# Substitutions in a minibinder against a putative pterin-4-alpha-carbinolamine dehydratase

The binder covers a mostly helical surface of its target, a putative bacterial pterin-4-alpha-carbinolamine dehydratase. Hydrophobic side chains lie there among charged and polar ones. The binder itself has 85 residues and three helices.

Target sequence: MEKLRKEEAQDLIKRLKNWKLQDEQISAQWQFTDFTEAMVFINKVAILAERHGHHPEIFNVYNRVRLTLTTHDAGGLTQKDFDLAMAIDELLS

Starting binder: SREFARRIFREMVEDYFEVKEELLRALEEGRDRRKVRRYLRVLALLYYFIKFASENPDLLSDEELERLEEAYDEVKDEMVRVVSS

Here is the predicted structure of the unmutated complex.
Amino acid sequence: MEKLRKEEAQDLIKRLKNWKLQDEQISAQWQFTDFTEAMVFINKVAILAERHGHHPEIFNVYNRVRLTLTTHDAGGLTQKDFDLAMAIDELLS
Amino acid sequence: SREFARRIFREMVEDYFEVKEELLRALEEGRDRRKVRRYLRVLALLYYFIKFASENPDLLSDEELERLEEAYDEVKDEMVRVVSS
């Protein structure tokens, strides 16, 4: 897995909806109607993560969810981070 | 919001049957053991999420639940056969 150059990551982030790039990570936050909807979203994200073989950091308090993606083995961002982020964006469109 | 949760649930049901077919093909081909393990984990997660949610009868019919159980049993039988050979 090859670490993306900063310029490449900057281009890829433009194709995402809610994600911010900082410190070799991308992250996004959402607020749902309630805890149940947040948990439905988190469960679907878990399915996508397993299918992609790539897993986000998941933070949740009540109806708020923050996801953070990076590739530890590469020491930064890779295409896998952006592929999964894009799949997650599709859940909310 | 309720529309969102319902849509995502139905997507998981569709994912379940799709992943099952992909897994059975991968097992028949005897290819990448790592890929087979990944499919198994995805299928198990889908099975448990859907089955847990189906305790609410508004989400699945009895026929749909029976089909999910049959599909899961088919995978278990195939895994036993492959391990035993």

All structures and binding changes here are computational predictions, not observations. Each step alters the working design, the best binder so far, and is judged against it.

## Step 1: S to A at position 1, F to A at position 4

The verdict on this pair is reduced predicted binding, so the starting design stays. The substitutions remove a hydroxyl from the binder's N-terminal loop and an aromatic ring from helix 1. Neither design can be placed reliably on the target, so contacts cannot explain the difference.

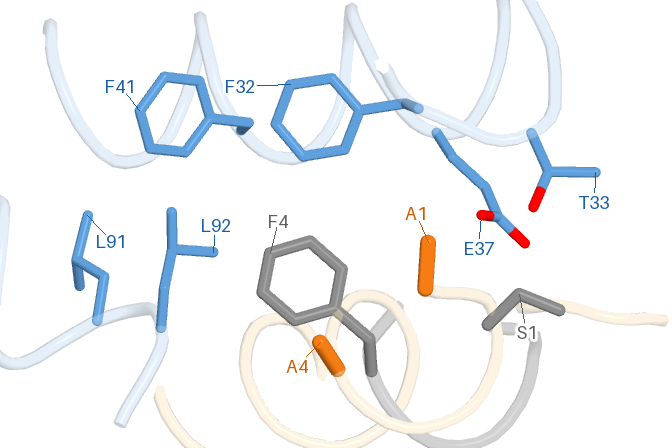
Alanines at binder positions 1 and 4 (old side chains gray, new orange), with target F32, T33, E37, F41, L91 and L92 in blue. Only one of the repeated predictions is pictured each time, with dashes for its possible hydrogen bonds; the discussion ignores those that don't recur across predictions.

## Step 2: F to L at position 4, D to K at position 15

Carrying these substitutions, the binder is predicted to bind less well, and both are dropped. Helix 1 trades a ring for a smaller aliphatic group and reverses a charge, but the binder's placement remains uncertain.

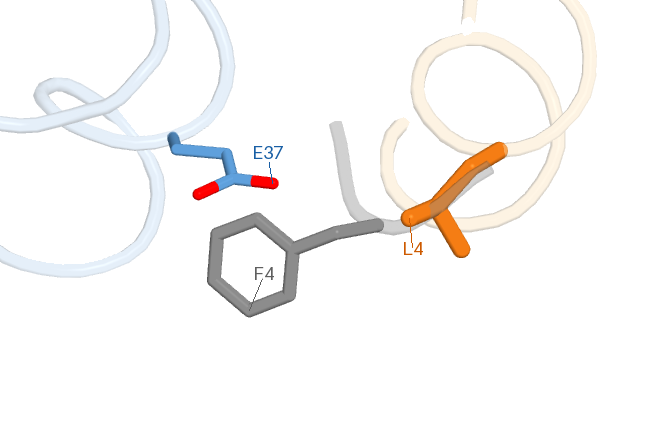
F to L at position 4 near target E37, with the old binder laid onto the new pose.

## Step 3: R to P at position 33, Y to N at position 48, V to E at position 80

When you put these into the binder, predicted affinity rises, and all three enter the working design. The binder now takes a defined position, yet none of the new residues, in helices 2 and 3, touches the target consistently. The benefit may be indirect, and it cannot be assigned to any one substitution.

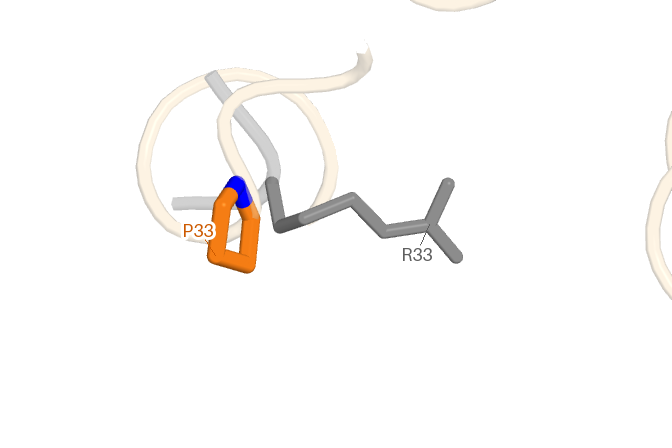
R to P at position 33, with the old binder laid onto the new pose and no target residue close enough to draw.

## Step 4: I to R at position 8, L to N at position 46

With this pair engineered in, the target is expected to find the binder a far looser partner, so neither is kept. Binder I8 rests against target V40, K44 and L91, and binder L46 against target I47. The variant has no reliable placement, plausibly because charged and polar groups are costly to bury at these largely nonpolar sites.

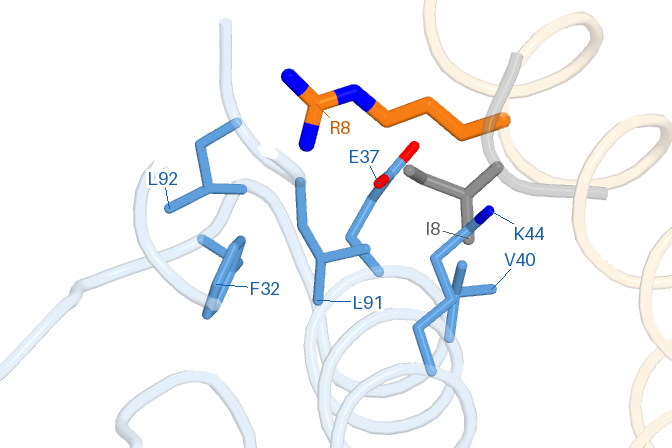
I to R at position 8, with target F32, E37, V40, K44, L91 and L92.

## Step 5: D to R at position 15, F to Y at position 52

For this variant, the modelled interface binds far worse, and the working design stands. Binder D15 forms salt bridges with target K44 and R51, which an arginine would probably repel. Binder F52 lies against target T36 and M39, where tyrosine adds a hydroxyl. Either change could explain why the docking becomes uncertain.

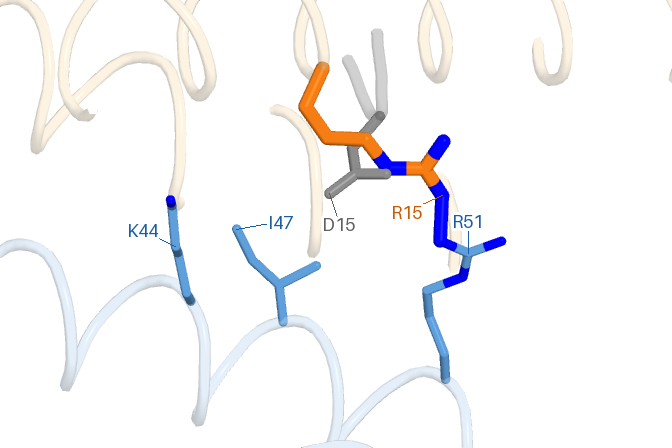
D to R at position 15, with target K44, I47 and R51.

## Step 6: I to M at position 8, N to L at position 56

The prediction for this pair is greatly reduced binding, and it is discarded. Beforehand, binder I8 meets target V40, K44 and L91, while binder N56, in a loop, only grazes target T36. Afterwards no clear binding mode remains. Flexible methionine may fit less well than branched isoleucine, though the loop change could also contribute.

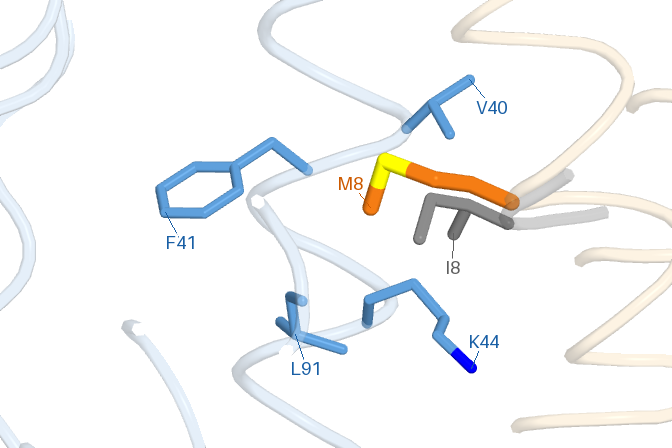
I to M at position 8, with target V40, F41, K44 and L91.

## Step 7: L to A at position 45

Carrying this alanine, the binder is impaired in predicted binding, so leucine stays. Binder L45, in helix 2, leans on target E50. Shortening it leaves the placement uncertain, which suggests that this working design relies on its bulk.

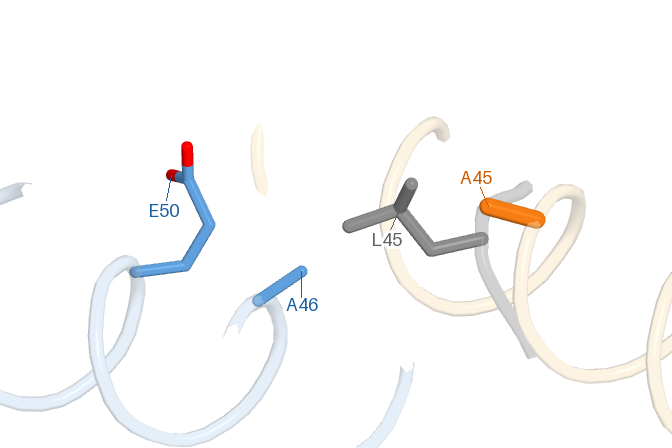
L to A at position 45, with target A46 and E50.

## Step 8: M to V at position 12, V to A at position 75

When you make these substitutions, computed affinity rises, and both are carried forward. In helix 1, binder M12 reaches target N43, K44 and I47, whereas valine touches only I47. Position 75, in helix 3, has no lasting target contact in either form. Compact valine may let the helices settle better, but its effect is not isolated.

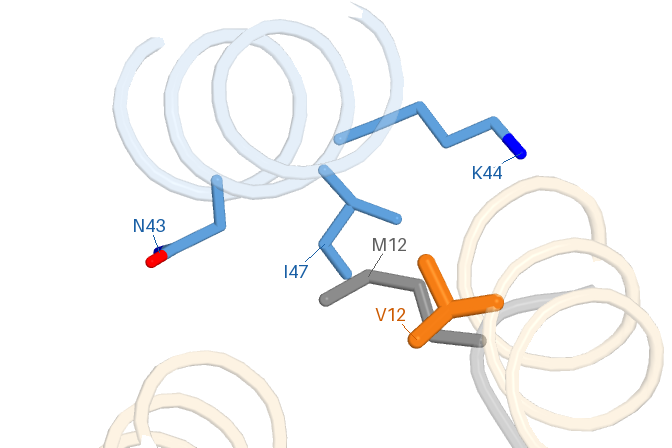
M to V at position 12, with target N43, K44 and I47.

## Step 9: L to A at position 45

If this alanine goes into the current working design, the target is predicted to find it a tighter partner, and it is kept. Binder L45 touches target A46, I47 and E50, while alanine retains only I47. Binder F52 gains contact with target V40, as binder E18 loses its salt bridge to target R51 and binder V19 its contact with that residue.

The same substitution lowers predicted binding in step 7, and only positions 12 and 75 differ between the backgrounds. Since binder residues 12 and 45 both meet target I47, a reasonable inference is that small side chains there work together to reseat the binder.

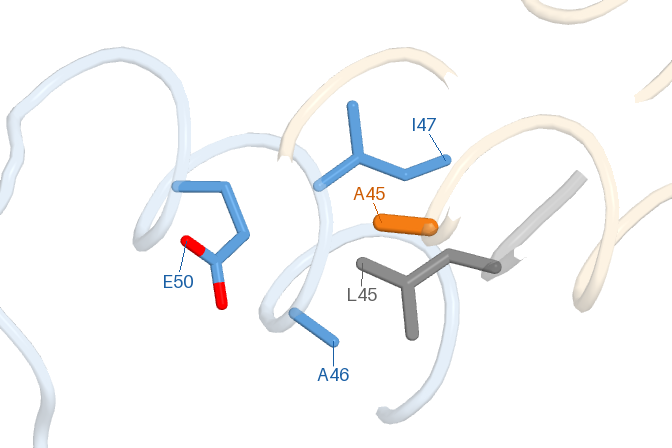
L to A at position 45, with target A46, I47 and E50.

## Step 10: A to V at position 26

For this variant, the interface is predicted to bind about the same, and the working design keeps alanine. Neither side chain at this helix 1 site engages the target steadily. The salt bridge from binder E18 to target R51 returns without evident benefit.

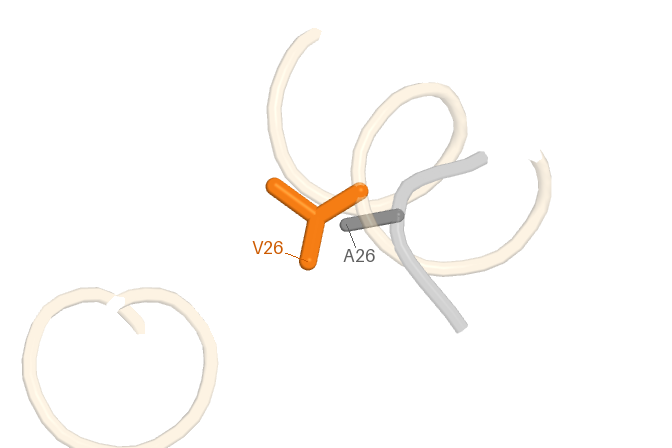
A to V at position 26, with no target residue close enough to draw.

## Step 11: A to I at position 5, R to M at position 41, V to L at position 42

The verdict on this trio is sharply reduced predicted binding, and none is kept. Binder A5 sits against target V40, binder R41 forms a salt bridge with target E50, and binder V42 touches target E50 and R51. The variant lacks a dependable pose. Losing the charge pair or crowding either small site could be responsible.

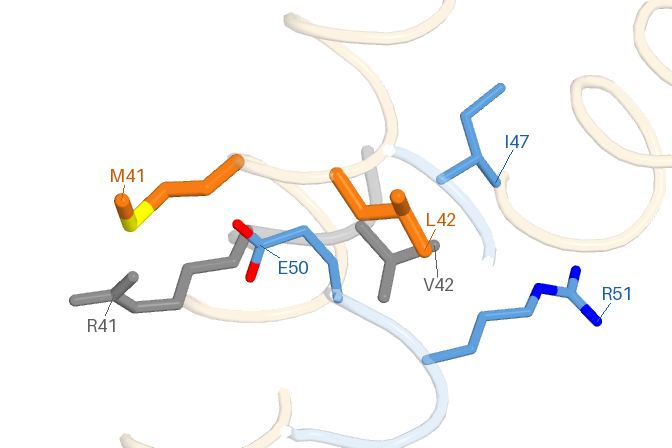
V to L at position 42 and R to M at position 41, laid onto the earlier pose, with target I47, E50 and R51.

## Step 12: F to Y at position 4, D to L at position 15

Carrying this pair, the binder is severely impaired in modelled binding, so both are dropped. Binder F4 nestles among target F32, V40, F41 and L92, a hydrophobic group that may tolerate a hydroxyl poorly. Leucine also cannot replace the salt bridge from binder D15 to target K44. Both explanations are tentative, as the variant cannot be placed reliably.

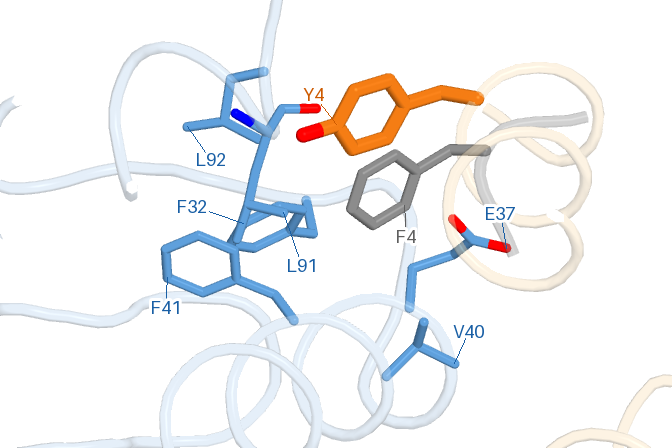
F to Y at position 4, laid onto the earlier pose, with target F32, E37, V40, F41, L91 and L92.

## Step 13: I to L at position 8, R to K at position 38

When you introduce these, predicted affinity falls steeply, and the working design stands. Binder I8 contacts target V40 and K44, and binder R38 hydrogen-bonds to the backbone of target R51. The docking becomes uncertain although hydrophobicity and charge are preserved. Shape may matter here: leucine branches differently, and lysine lacks arginine's reach and planar hydrogen-bonding group.

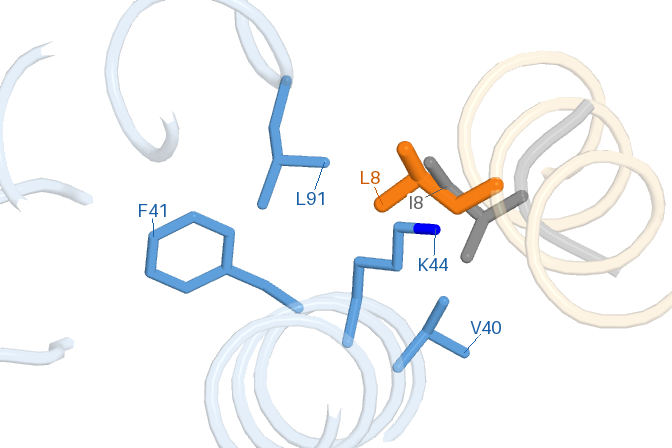
I to L at position 8, with target V40, F41, K44 and L91.

## Step 14: L to E at position 24, S to L at position 54

With these engineered in, the target is expected to find the binder a tighter partner, and both join the working design. Neither site, in helices 1 and 2 respectively, holds a target contact before or after, but binder F9 now meets target V40. An indirect adjustment of the helices is possible, though the contacts do not establish the cause.

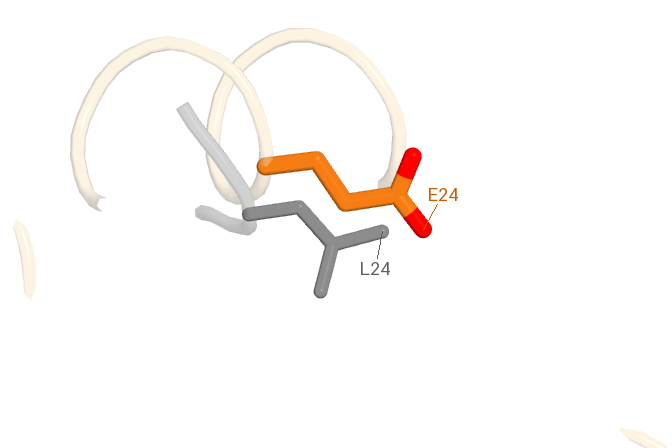
L to E at position 24, with no target residue near enough to show.

## Step 15: A to M at position 45, F to Y at position 52

For this variant, the computed interface binds worse, so it is set aside. Methionine extends position 45's reach from target I47 to A46 and E50 as well. Tyrosine gives up phenylalanine's hold on target M39 and V40 and merely brushes T36. Binder F4 loses target V40, and binder R38 its hydrogen bond to target R51. Added contact at one site can thus accompany losses elsewhere.

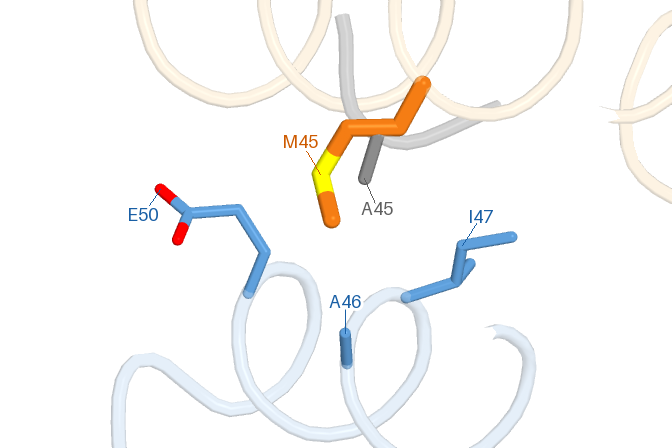
A to M at position 45, with target A46, I47 and E50.

## Step 16: A to I at position 5, F to G at position 52

The predicted verdict is much weaker binding, and neither is kept. Isoleucine still touches target V40, but glycine has no side chain to cover target M39 and V40, and it may loosen helix 2. Binder F4 gains target E37, yet both it and binder F9 lose V40, and the salt bridge from binder R2 to target D34 breaks. The missing ring is a plausible cause, although bulk at position 5 may contribute.

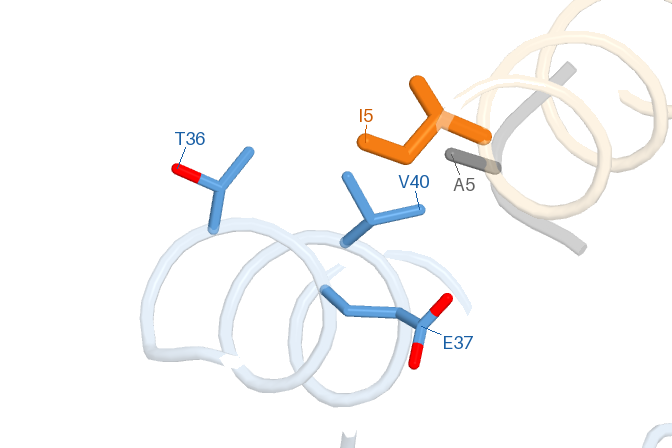
A to I at position 5, with target T36, E37 and V40.

## Step 17: I to T at position 8, A to G at position 45

Carrying these, the binder is predicted to bind far less well than the working design, which stays. Threonine keeps isoleucine's contact with target V40 but loses K44 and L91, and glycine only skims target I47, where alanine sits firmly. Binder R38 loses its hydrogen bond to target R51, and binder F49 its contact with target K44. Both substitutions remove nonpolar surface, probably leaving the interface underfilled.

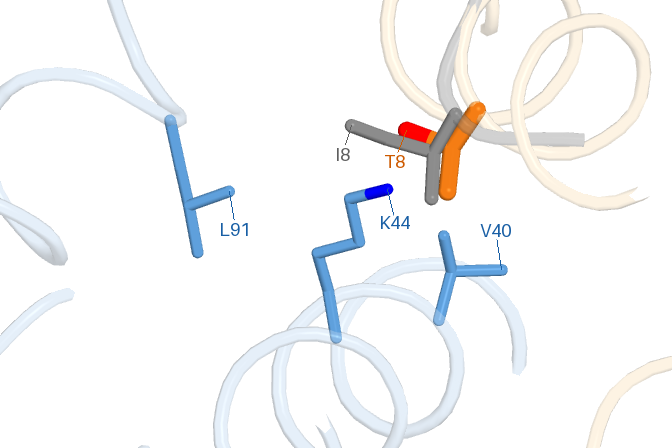
I to T at position 8, with target V40, K44 and L91.

## Step 18: A to R at position 5, F to Y at position 52

When you put in this pair, modelled affinity drops sharply, and it is rejected. Arginine adds target T36 to position 5's contact with V40. Tyrosine exchanges firm contact with target M39 and V40 for glancing contact with T36, M39, V40 and N43. Binder S1 gains a backbone hydrogen bond to target E37, while binder R2 loses its salt bridge to target D34. The new contacts apparently fail to offset the losses.

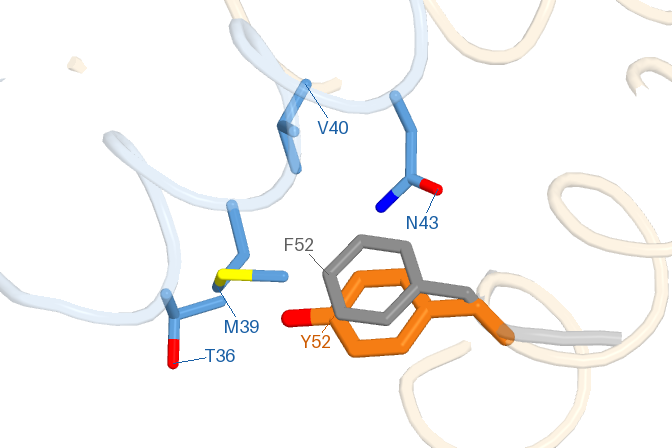
F to Y at position 52, with target T36, M39, V40 and N43.

## The resulting design

The best design is the one from step 14, predicted to bind far better than the start. Its new residues are V12, E24, P33, A45, N48, L54, A75 and E80.

Final binder: SREFARRIFREVVEDYFEVKEELERALEEGRDPRKVRRYLRVLAALYNFIKFALENPDLLSDEELERLEEAYDEAKDEMERVVSS

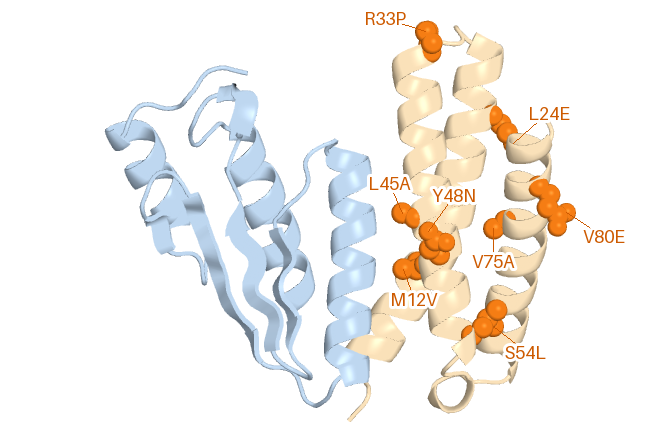
The final complex, with the target pale blue, the binder pale orange and side chains that differ from the start as orange spheres.

## What this target wants from a binder

The predictions favor a closely fitted hydrophobic face on helices 1 and 2. Binder F4, A5, I8 and F9 gather around target V40, with F4 also reaching target F41 and L92, and I8 reaching target K44 and L91. Binder F52 covers target M39 and V40, while binder A45, L46 and F49 meet target I47. Alanine is favored at position 45 only in the background containing binder V12 and A75.

Arginines supply the polar contacts: binder R2 pairs with target D34 and E37, and binder R7 and R38 hydrogen-bond to the backbones of target L91 and R51, respectively. Binder R41 and V42 lie against target E50.

The predictions favor keeping phenylalanine at positions 4 and 52, isoleucine at 8, a small residue at 5, aspartate at 15 and arginine at 38. They argue against adding hydroxyls to those rings or placing glycine in the interface, and even conservative swaps deserve caution. These preferences are inferred from combined substitutions, so each is provisional. Positions away from the target also merit attention, since some predicted gains arise entirely there.